# Side-chain replacements in a nanobody against an Asp23/Gls24 protein

The target is an Asp23/Gls24 family envelope stress response protein from Actinomycetes.

Target sequence: MPSYRVTLVVGALAPGVAPASVLPAARDAALELAVVEASDVQVVSGQARLVVRFAAESRELARQIGGHVASTVGTIAEVESWRITERVKSAWL

Starting nanobody, numbered sequentially along the chain: QVQLQESGGGLVQPGSSLRLSCAASGFDFSEHPMHWVRQAPGKGPEWVSIITKSSYFKNYATSVKGRFSISRDNPSKTLYLQMNSLRPEDSAVYYCARGRRGVENFLSVDEVDYRGQGTQVTVSS

Predicted structure:
Amino acid sequence: MPSYRVTLVVGALAPGVAPASVLPAARDAALELAVVEASDVQVVSGQARLVVRFAAESRELARQIGGHVASTVGTIAEVESWRITERVKSAWL
Amino acid sequence: QVQLQESGGGLVQPGSSLRLSCAASGFDFSEHPMHWVRQAPGKGPEWVSIITKSSYFKNYATSVKGRFSISRDNPSKTLYLQMNSLRPEDSAVYYCARGRRGVENFLSVDEVDYRGQGTQVTVSS
Repeated sequence: MPSYRVTLVVGALAPGVAPASVLPAARDAALELAVVEASDVQVVSGQARLVVRFAAESRELARQIGGHVASTVGTIAEVESWRITERVKSAWL
Repeated sequence: QVQLQESGGGLVQPGSSLRLSCAASGFDFSEHPMHWVRQAPGKGPEWVSIITKSSYFKNYATSVKGRFSISRDNPSKTLYLQMNSLRPEDSAVYYCARGRRGVENFLSVDEVDYRGQGTQVTVSS
């Protein structure tokens, strides 16, 4: 089964939202639709990025799963952008 | 002691509408994705629709897309299926089902747990 990542660039948190709750919300949303392989927070050029890695049968399904994750996180934080990449050998395309 | 109780089926003419309900108990309804599955006589089960716990994501089998609408009310632990423009090929027993978490394919009947007796929908001219 192919492996995908949804990567979300996250801006300001909604009032009262604990920063530590945001990645668990993303992971939980992905778990509704997929096997979750890993999740992490990265900081790139001072911007927080949420990364959820999951298995899906196709890129089309992965995009639906990623969109759901983004919509869910969007209720507690600004989601400035998000994208899906697929694991191809040692790379993410 | 998971219980799912479907209702709202009936005998109707082509082009009619029906609204199915599913009363859930014995589990934390608000924490699970929910599905509709149907089974026509002599056929295997067919996945119909999914709704996530917050209702932010819904999807449908291509055979019903545009005609059926899934919804839920978490406080009342009730799942719904609005069926419009019914066709004879929609005739089946309809089951609501609790989705598992961490599934390989959220469109697959193999990933859901359906336990009720279902509700019969018959579309006949």

All structures and binding outcomes here are computed predictions, and none comes from an experiment.

## 1. Arginine in place of Ser54

The binder's Ser54, in CDR2, grazes target His68. If arginine is introduced here, predicted binding weakens sharply. No reliable pose emerges, so there are no contacts to explain the loss.

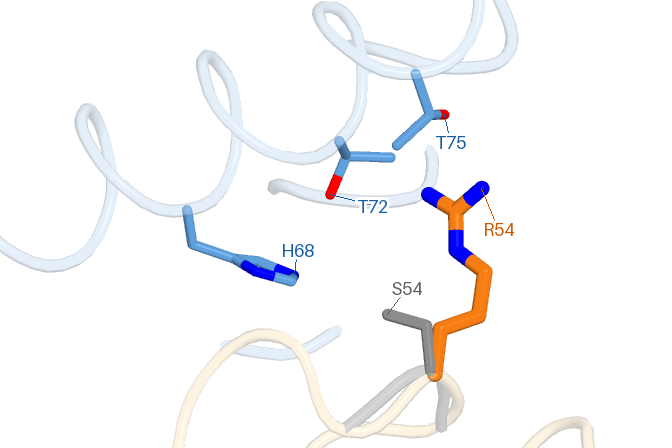
Arginine (orange) in place of Ser54 (gray), overlaid on the parent pose, with target His68, Thr72 and Thr75 in blue. Throughout, dashed lines are the polar contacts of just the one model drawn; the text follows the consensus of the predictions, so the two can differ.

## 2. Alanine in place of Arg100

Arg100, in CDR3, makes only light contact with target Glu32. In this binder, alanine greatly reduces predicted binding. The complex becomes uncertain, perhaps because the positive charge helps beside an acidic surface.

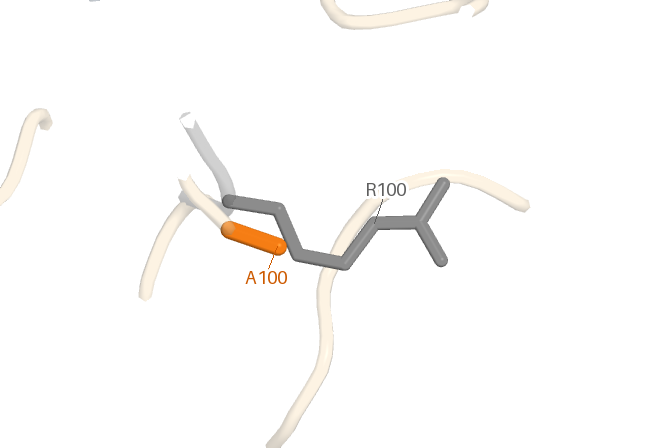
Alanine in place of Arg100, overlaid on the parent pose, with no target residue near enough to show.

## 3. Methionine in place of Glu104

Glu104, in CDR3, rests against target Met1. Once methionine is in the sequence, computed affinity is much lower. The binder cannot be placed with confidence, and the cause remains open.

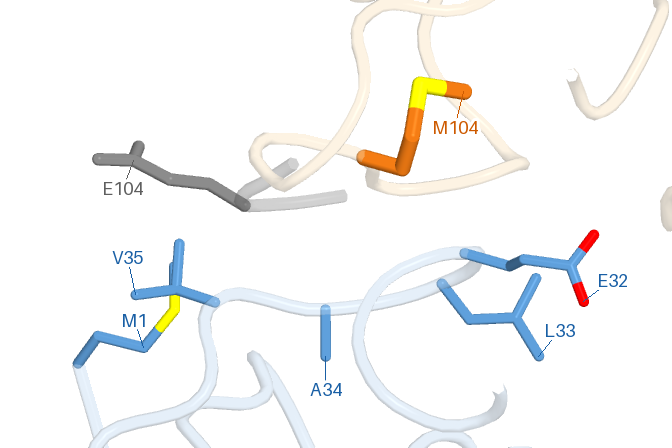
Methionine in place of Glu104, overlaid on the parent pose, with target Met1 and Glu32 through Val35.

## 4. Tryptophan in place of Arg101

Arg101, in CDR3, forms a salt bridge with target Asp28 and a hydrogen bond to its backbone. In the tryptophan design, the modelled hold on the target is far weaker. There is no dependable pose, plausibly because a bulky neutral ring cannot replace the charge pair.

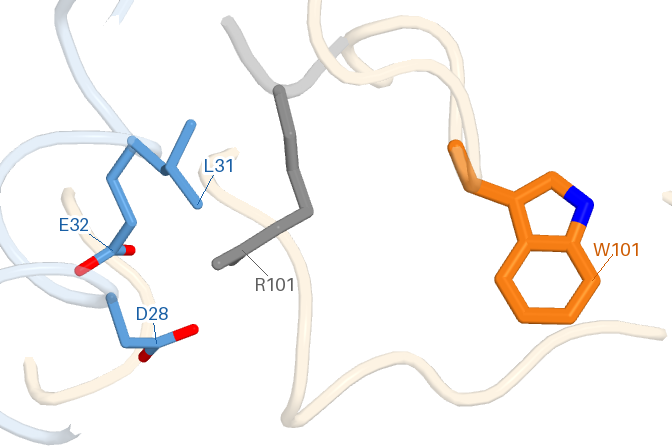
Tryptophan in place of Arg101, overlaid on the parent pose, with target Asp28, Leu31 and Glu32.

## 5. Alanine in place of Glu111

Glu111, in CDR3, has no lasting contact with the target. Once this replacement is made, the binder is expected to grip far more tightly than the parent sequence, which until now is the starting nanobody. Ala111 is carried forward.

Alanine makes no steady contact either, and binder Val103 loses its packing against target Leu33, so contacts do not explain the gain. Removing a negative charge may ease repulsion from the acidic site or change the loop's preferred shape.

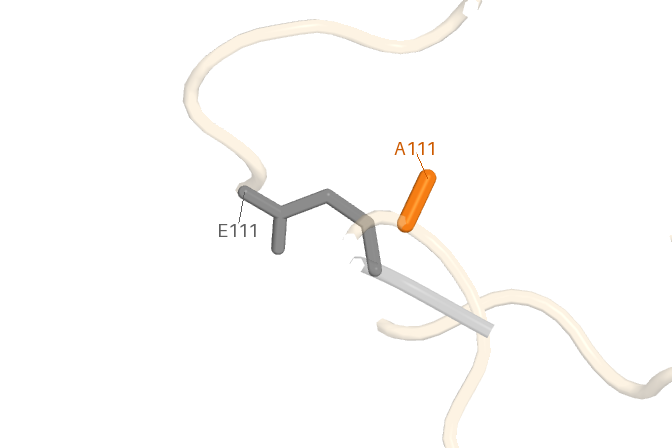
Alanine in place of Glu111, with no target residue near enough to show.

## 6. Arginine in place of Ser54, alongside Ala111

In the new parent sequence, Ser54 has no steady target partner. If arginine is introduced now, predicted binding improves, and Arg54 is kept.

Arginine also lacks a steady partner, though longer-range attraction to the target's acidic residues could help. The contrast with design 1 shows that a replacement's predicted effect can depend on the rest of the sequence.

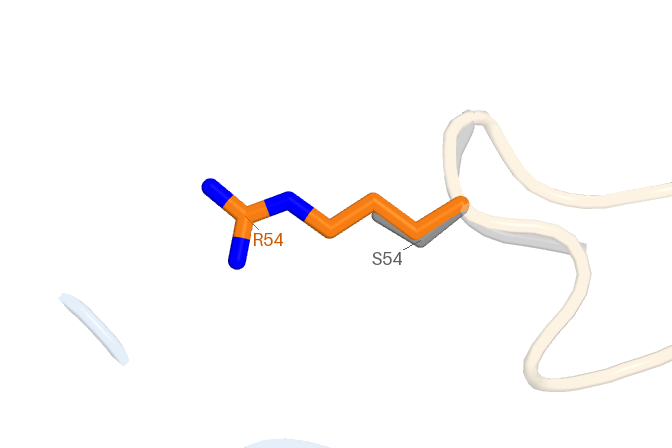
Arginine in place of Ser54, with no target residue close enough to draw.

## 7. Serine in place of Phe106

Phe106, in CDR3, nestles among target Leu33, Leu61, Gln64 and Ile65. In this binder, serine severely reduces predicted binding.

Serine reaches only target Leu33, touching it and hydrogen bonding to its backbone. Binder Pro33, Glu104 and Asn105 also lose packing contacts. A small polar group probably leaves this largely hydrophobic patch uncovered.

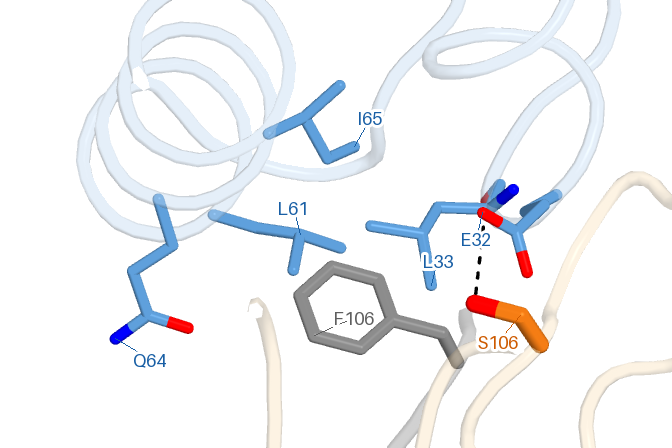
Serine in place of Phe106, with target Glu32, Leu33, Leu61, Gln64 and Ile65.

## 8. Arginine in place of Lys53

Lys53, in CDR2, forms a salt bridge with target Asp28 and meets target Glu32 through packing and a backbone hydrogen bond. With arginine in the sequence, computed affinity is lower.

Arginine keeps these interactions and adds a salt bridge to Glu32, so the contacts do not account for the decline. Its broader tip may fit less comfortably.

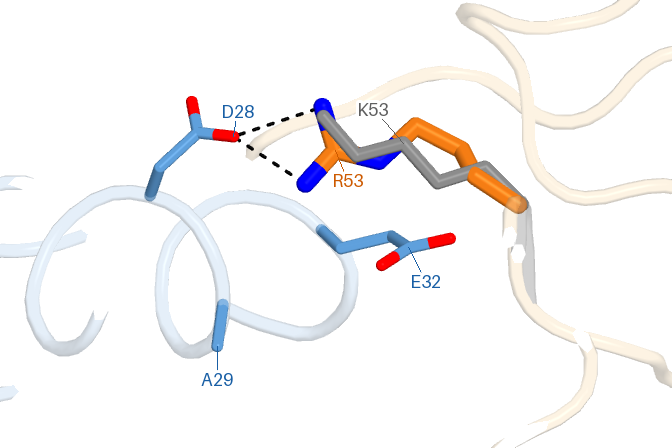
Arginine in place of Lys53, with target Asp28, Ala29 and Glu32.

## 9. Isoleucine in place of Tyr56

Tyr56, in CDR2, lies against Thr72 and Thr75 on a target helix. In the isoleucine design, the modelled hold is stronger, and Ile56 joins the parent sequence.

Isoleucine contacts target His68, Ser71 and Thr72. Binder Arg54 gains a hydrogen bond to target Thr75, while binder Pro33 loses packing against target Glu32. A smaller aliphatic side chain may suit this helix and leave room for Arg54.

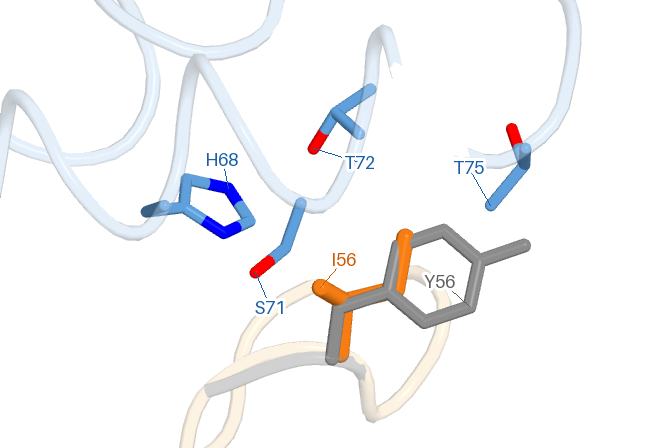
Isoleucine in place of Tyr56, with target His68, Ser71, Thr72 and Thr75.

## 10. Leucine in place of Ile56

Ile56 sits against target His68, Ser71 and Thr72. Once leucine takes its place, the binder is expected to grip about as tightly as the parent sequence, which retains isoleucine.

Leucine keeps only the Thr72 contact, and binder Arg54 gains packing against target Thr75. Aliphatic character and size seem to matter more here than the exact contacts.

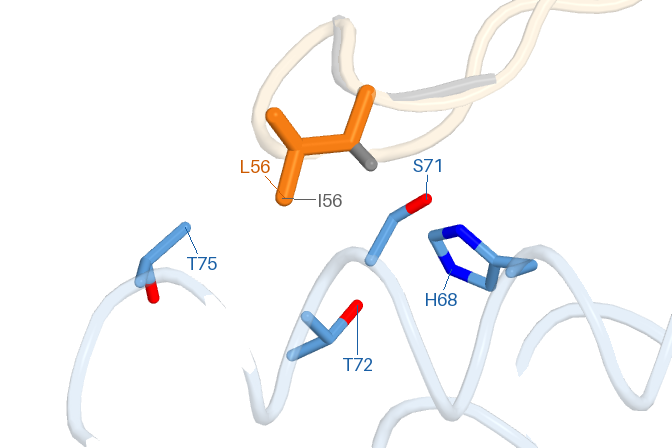
Leucine in place of Ile56, with target His68, Ser71, Thr72 and Thr75.

## 11. Leucine in place of Phe106

The Phe106 ring spans target Leu33, Leu61, Gln64 and Ile65. If leucine is introduced, predicted binding weakens.

Leucine touches only Leu33. Binder Asn105 also lets go of target Glu57, and binder Leu107 of target Leu61. The loss is milder than with serine in design 7, suggesting that hydrophobicity helps but that the ring's reach is needed too.

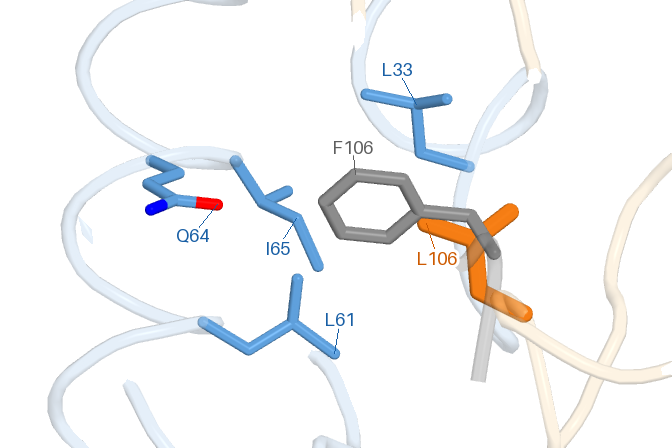
Leucine in place of Phe106, with target Leu33, Leu61, Gln64 and Ile65.

## 12. Tyrosine in place of Asn59

Asn59, in CDR2, hydrogen bonds to target Gln64. In this binder, tyrosine reduces predicted binding.

Packing replaces the hydrogen bond, and binder Phe106 loses its own contact with Gln64. The small amide probably engages this glutamine without disturbing its other partners.

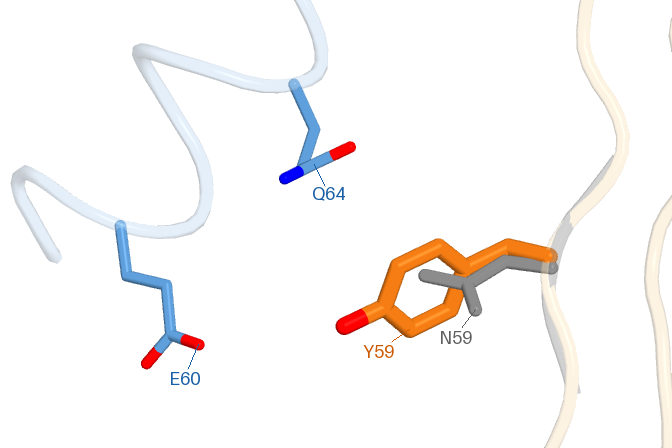
Tyrosine in place of Asn59, with target Glu60 and Gln64.

## 13. Alanine in place of Glu104

Glu104 still leans on target Met1. Once alanine is in the sequence, computed affinity is essentially unchanged, and the parent sequence keeps glutamate.

Alanine merely brushes target Met1, Val35 and Glu57, so the glutamate side chain appears to contribute little in this background.

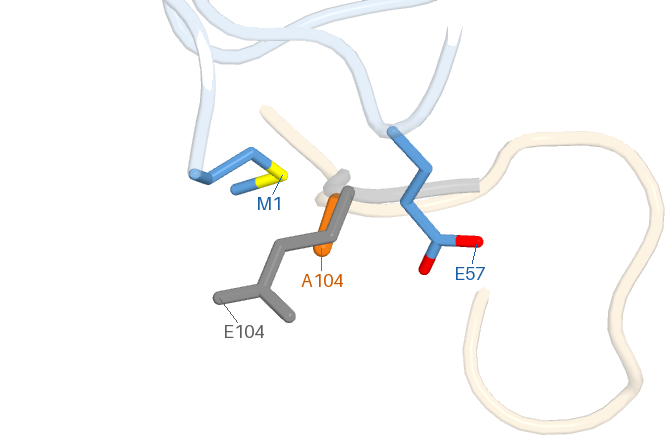
Alanine in place of Glu104, with target Met1 and Glu57.

## 14. Leucine in place of Pro33

The binder's Pro33, in CDR1, just reaches target Glu32. In the leucine design, the modelled hold is weaker.

Leucine contacts Glu32 more fully, but binder Thr52 loses its packing against target Leu33. The backbone hydrogen bonds from binder Gly102 and Val103 to target Leu31 and Val35 also disappear. The branched side chain may nudge CDR3 out of alignment.

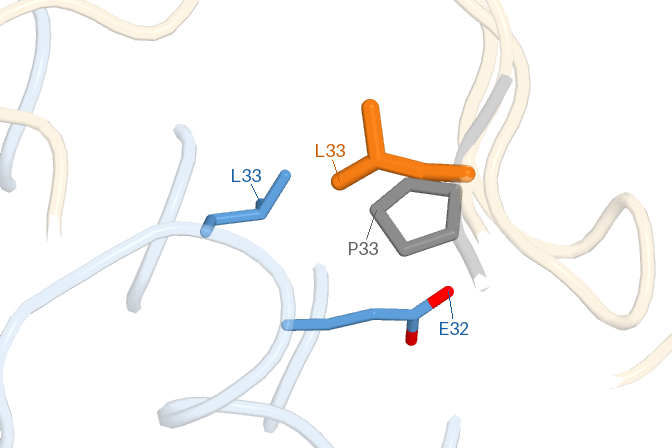
Leucine in place of binder Pro33, with target Glu32 and Leu33.

## 15. Glutamine in place of Phe57

Phe57, in CDR2, presses against target Leu33, Gln64 and His68. Once this replacement is made, the binder is expected to grip far more loosely than the parent sequence.

Glutamine only skims Leu33, and the binder shifts on the target. Its Arg54 and Val103 lose their hydrogen bonds, and its Phe106 parts from target Gln64. The ring at position 57 likely anchors the overall orientation.

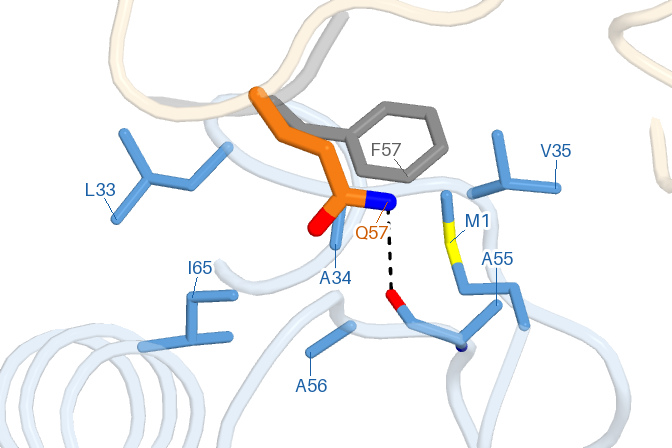
Glutamine in place of Phe57, with the parent binder overlaid on the new pose, near target residues including Leu33, Val35 and Ile65.

## 16. Phenylalanine in place of Lys53

Lys53 pairs its charge with target Asp28 and also contacts target Glu32. If phenylalanine is introduced, predicted binding weakens greatly.

The packing and backbone hydrogen bond with Glu32 survive, which points to the lost salt bridge as the likely cause. Given design 8, lysine's shape seems to count as well as its charge.

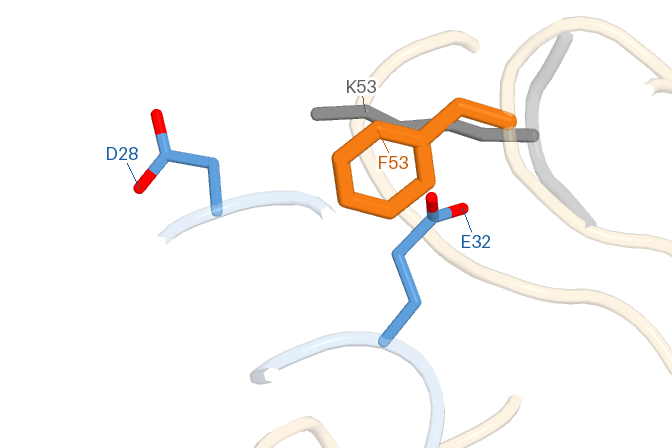
Phenylalanine in place of Lys53, with target Asp28 and Glu32.

## 17. Lysine in place of Pro33

Binder Pro33 has only a glancing contact with target Glu32. Lysine does not appreciably alter predicted binding and is not carried forward.

It lies along target Glu32 and Leu33, and binder Arg101 gains contact with target Leu31, while binder Thr52 and Phe57 lose theirs with Leu33. Gains and losses may cancel. Unlike leucine, the flexible lysine leaves the CDR3 backbone bonds intact.

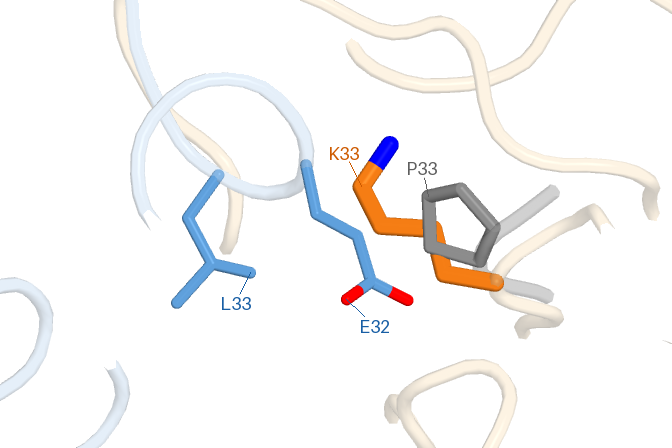
Lysine in place of binder Pro33, with target Glu32 and Leu33.

## 18. Lysine in place of Glu104

This replacement reverses the charge of Glu104, which touches target Met1. With lysine in the sequence, computed affinity is about the same, and the parent sequence stands.

Lysine also touches Met1, and binder Arg54 gains packing against target Thr75. Charge at position 104 seems unimportant here. The loss with methionine in design 3 may reflect the more fragile starting sequence, though methionine is untested in this background.

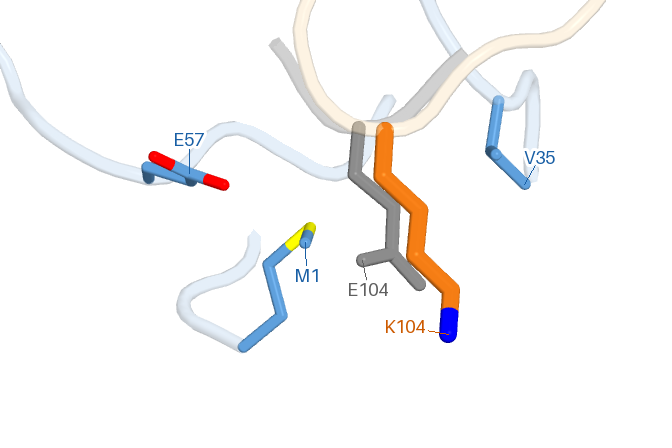
Lysine in place of Glu104, with target Met1, Val35 and Glu57.

## What the predictions favor

The best overall is design 9, which carries Arg54, Ile56 and Ala111. Its interface is confidently modelled, and it is predicted to bind far better than the starting nanobody.

Final sequence: QVQLQESGGGLVQPGSSLRLSCAASGFDFSEHPMHWVRQAPGKGPEWVSIITKRSIFKNYATSVKGRFSISRDNPSKTLYLQMNSLRPEDSAVYYCARGRRGVENFLSVDAVDYRGQGTQVTVSS

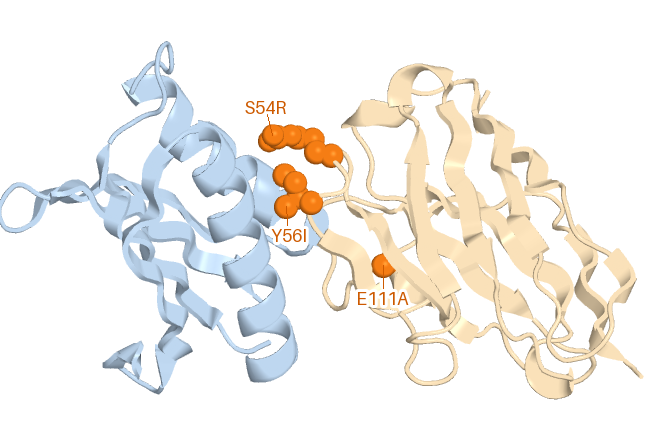
The final complex, with the target pale blue, the binder pale orange and the side chains that differ from the start as orange spheres.

The predictions favor aromatic rings at binder positions 57 and 106, covering target Leu33 and the helix from Leu61 to His68. They also favor Lys53 and Arg101 paired with target Asp28, a small amide at position 59 facing target Gln64, and isoleucine or leucine at position 56. In CDR3, Gly102 and Val103 are best left able to bond with the target backbone.

Alanine is strongly preferred to glutamate at binder position 111, and with it in place, arginine helps at position 54. In the improved binder, position 104 accepts alanine or lysine, and position 33 accepts lysine.

The predictions argue against shrinking either phenylalanine or making it polar, removing the positive charge at positions 53, 100 or 101, and placing leucine at 33 or tyrosine at 59. Even arginine at 53 is disfavored, despite its added salt bridge.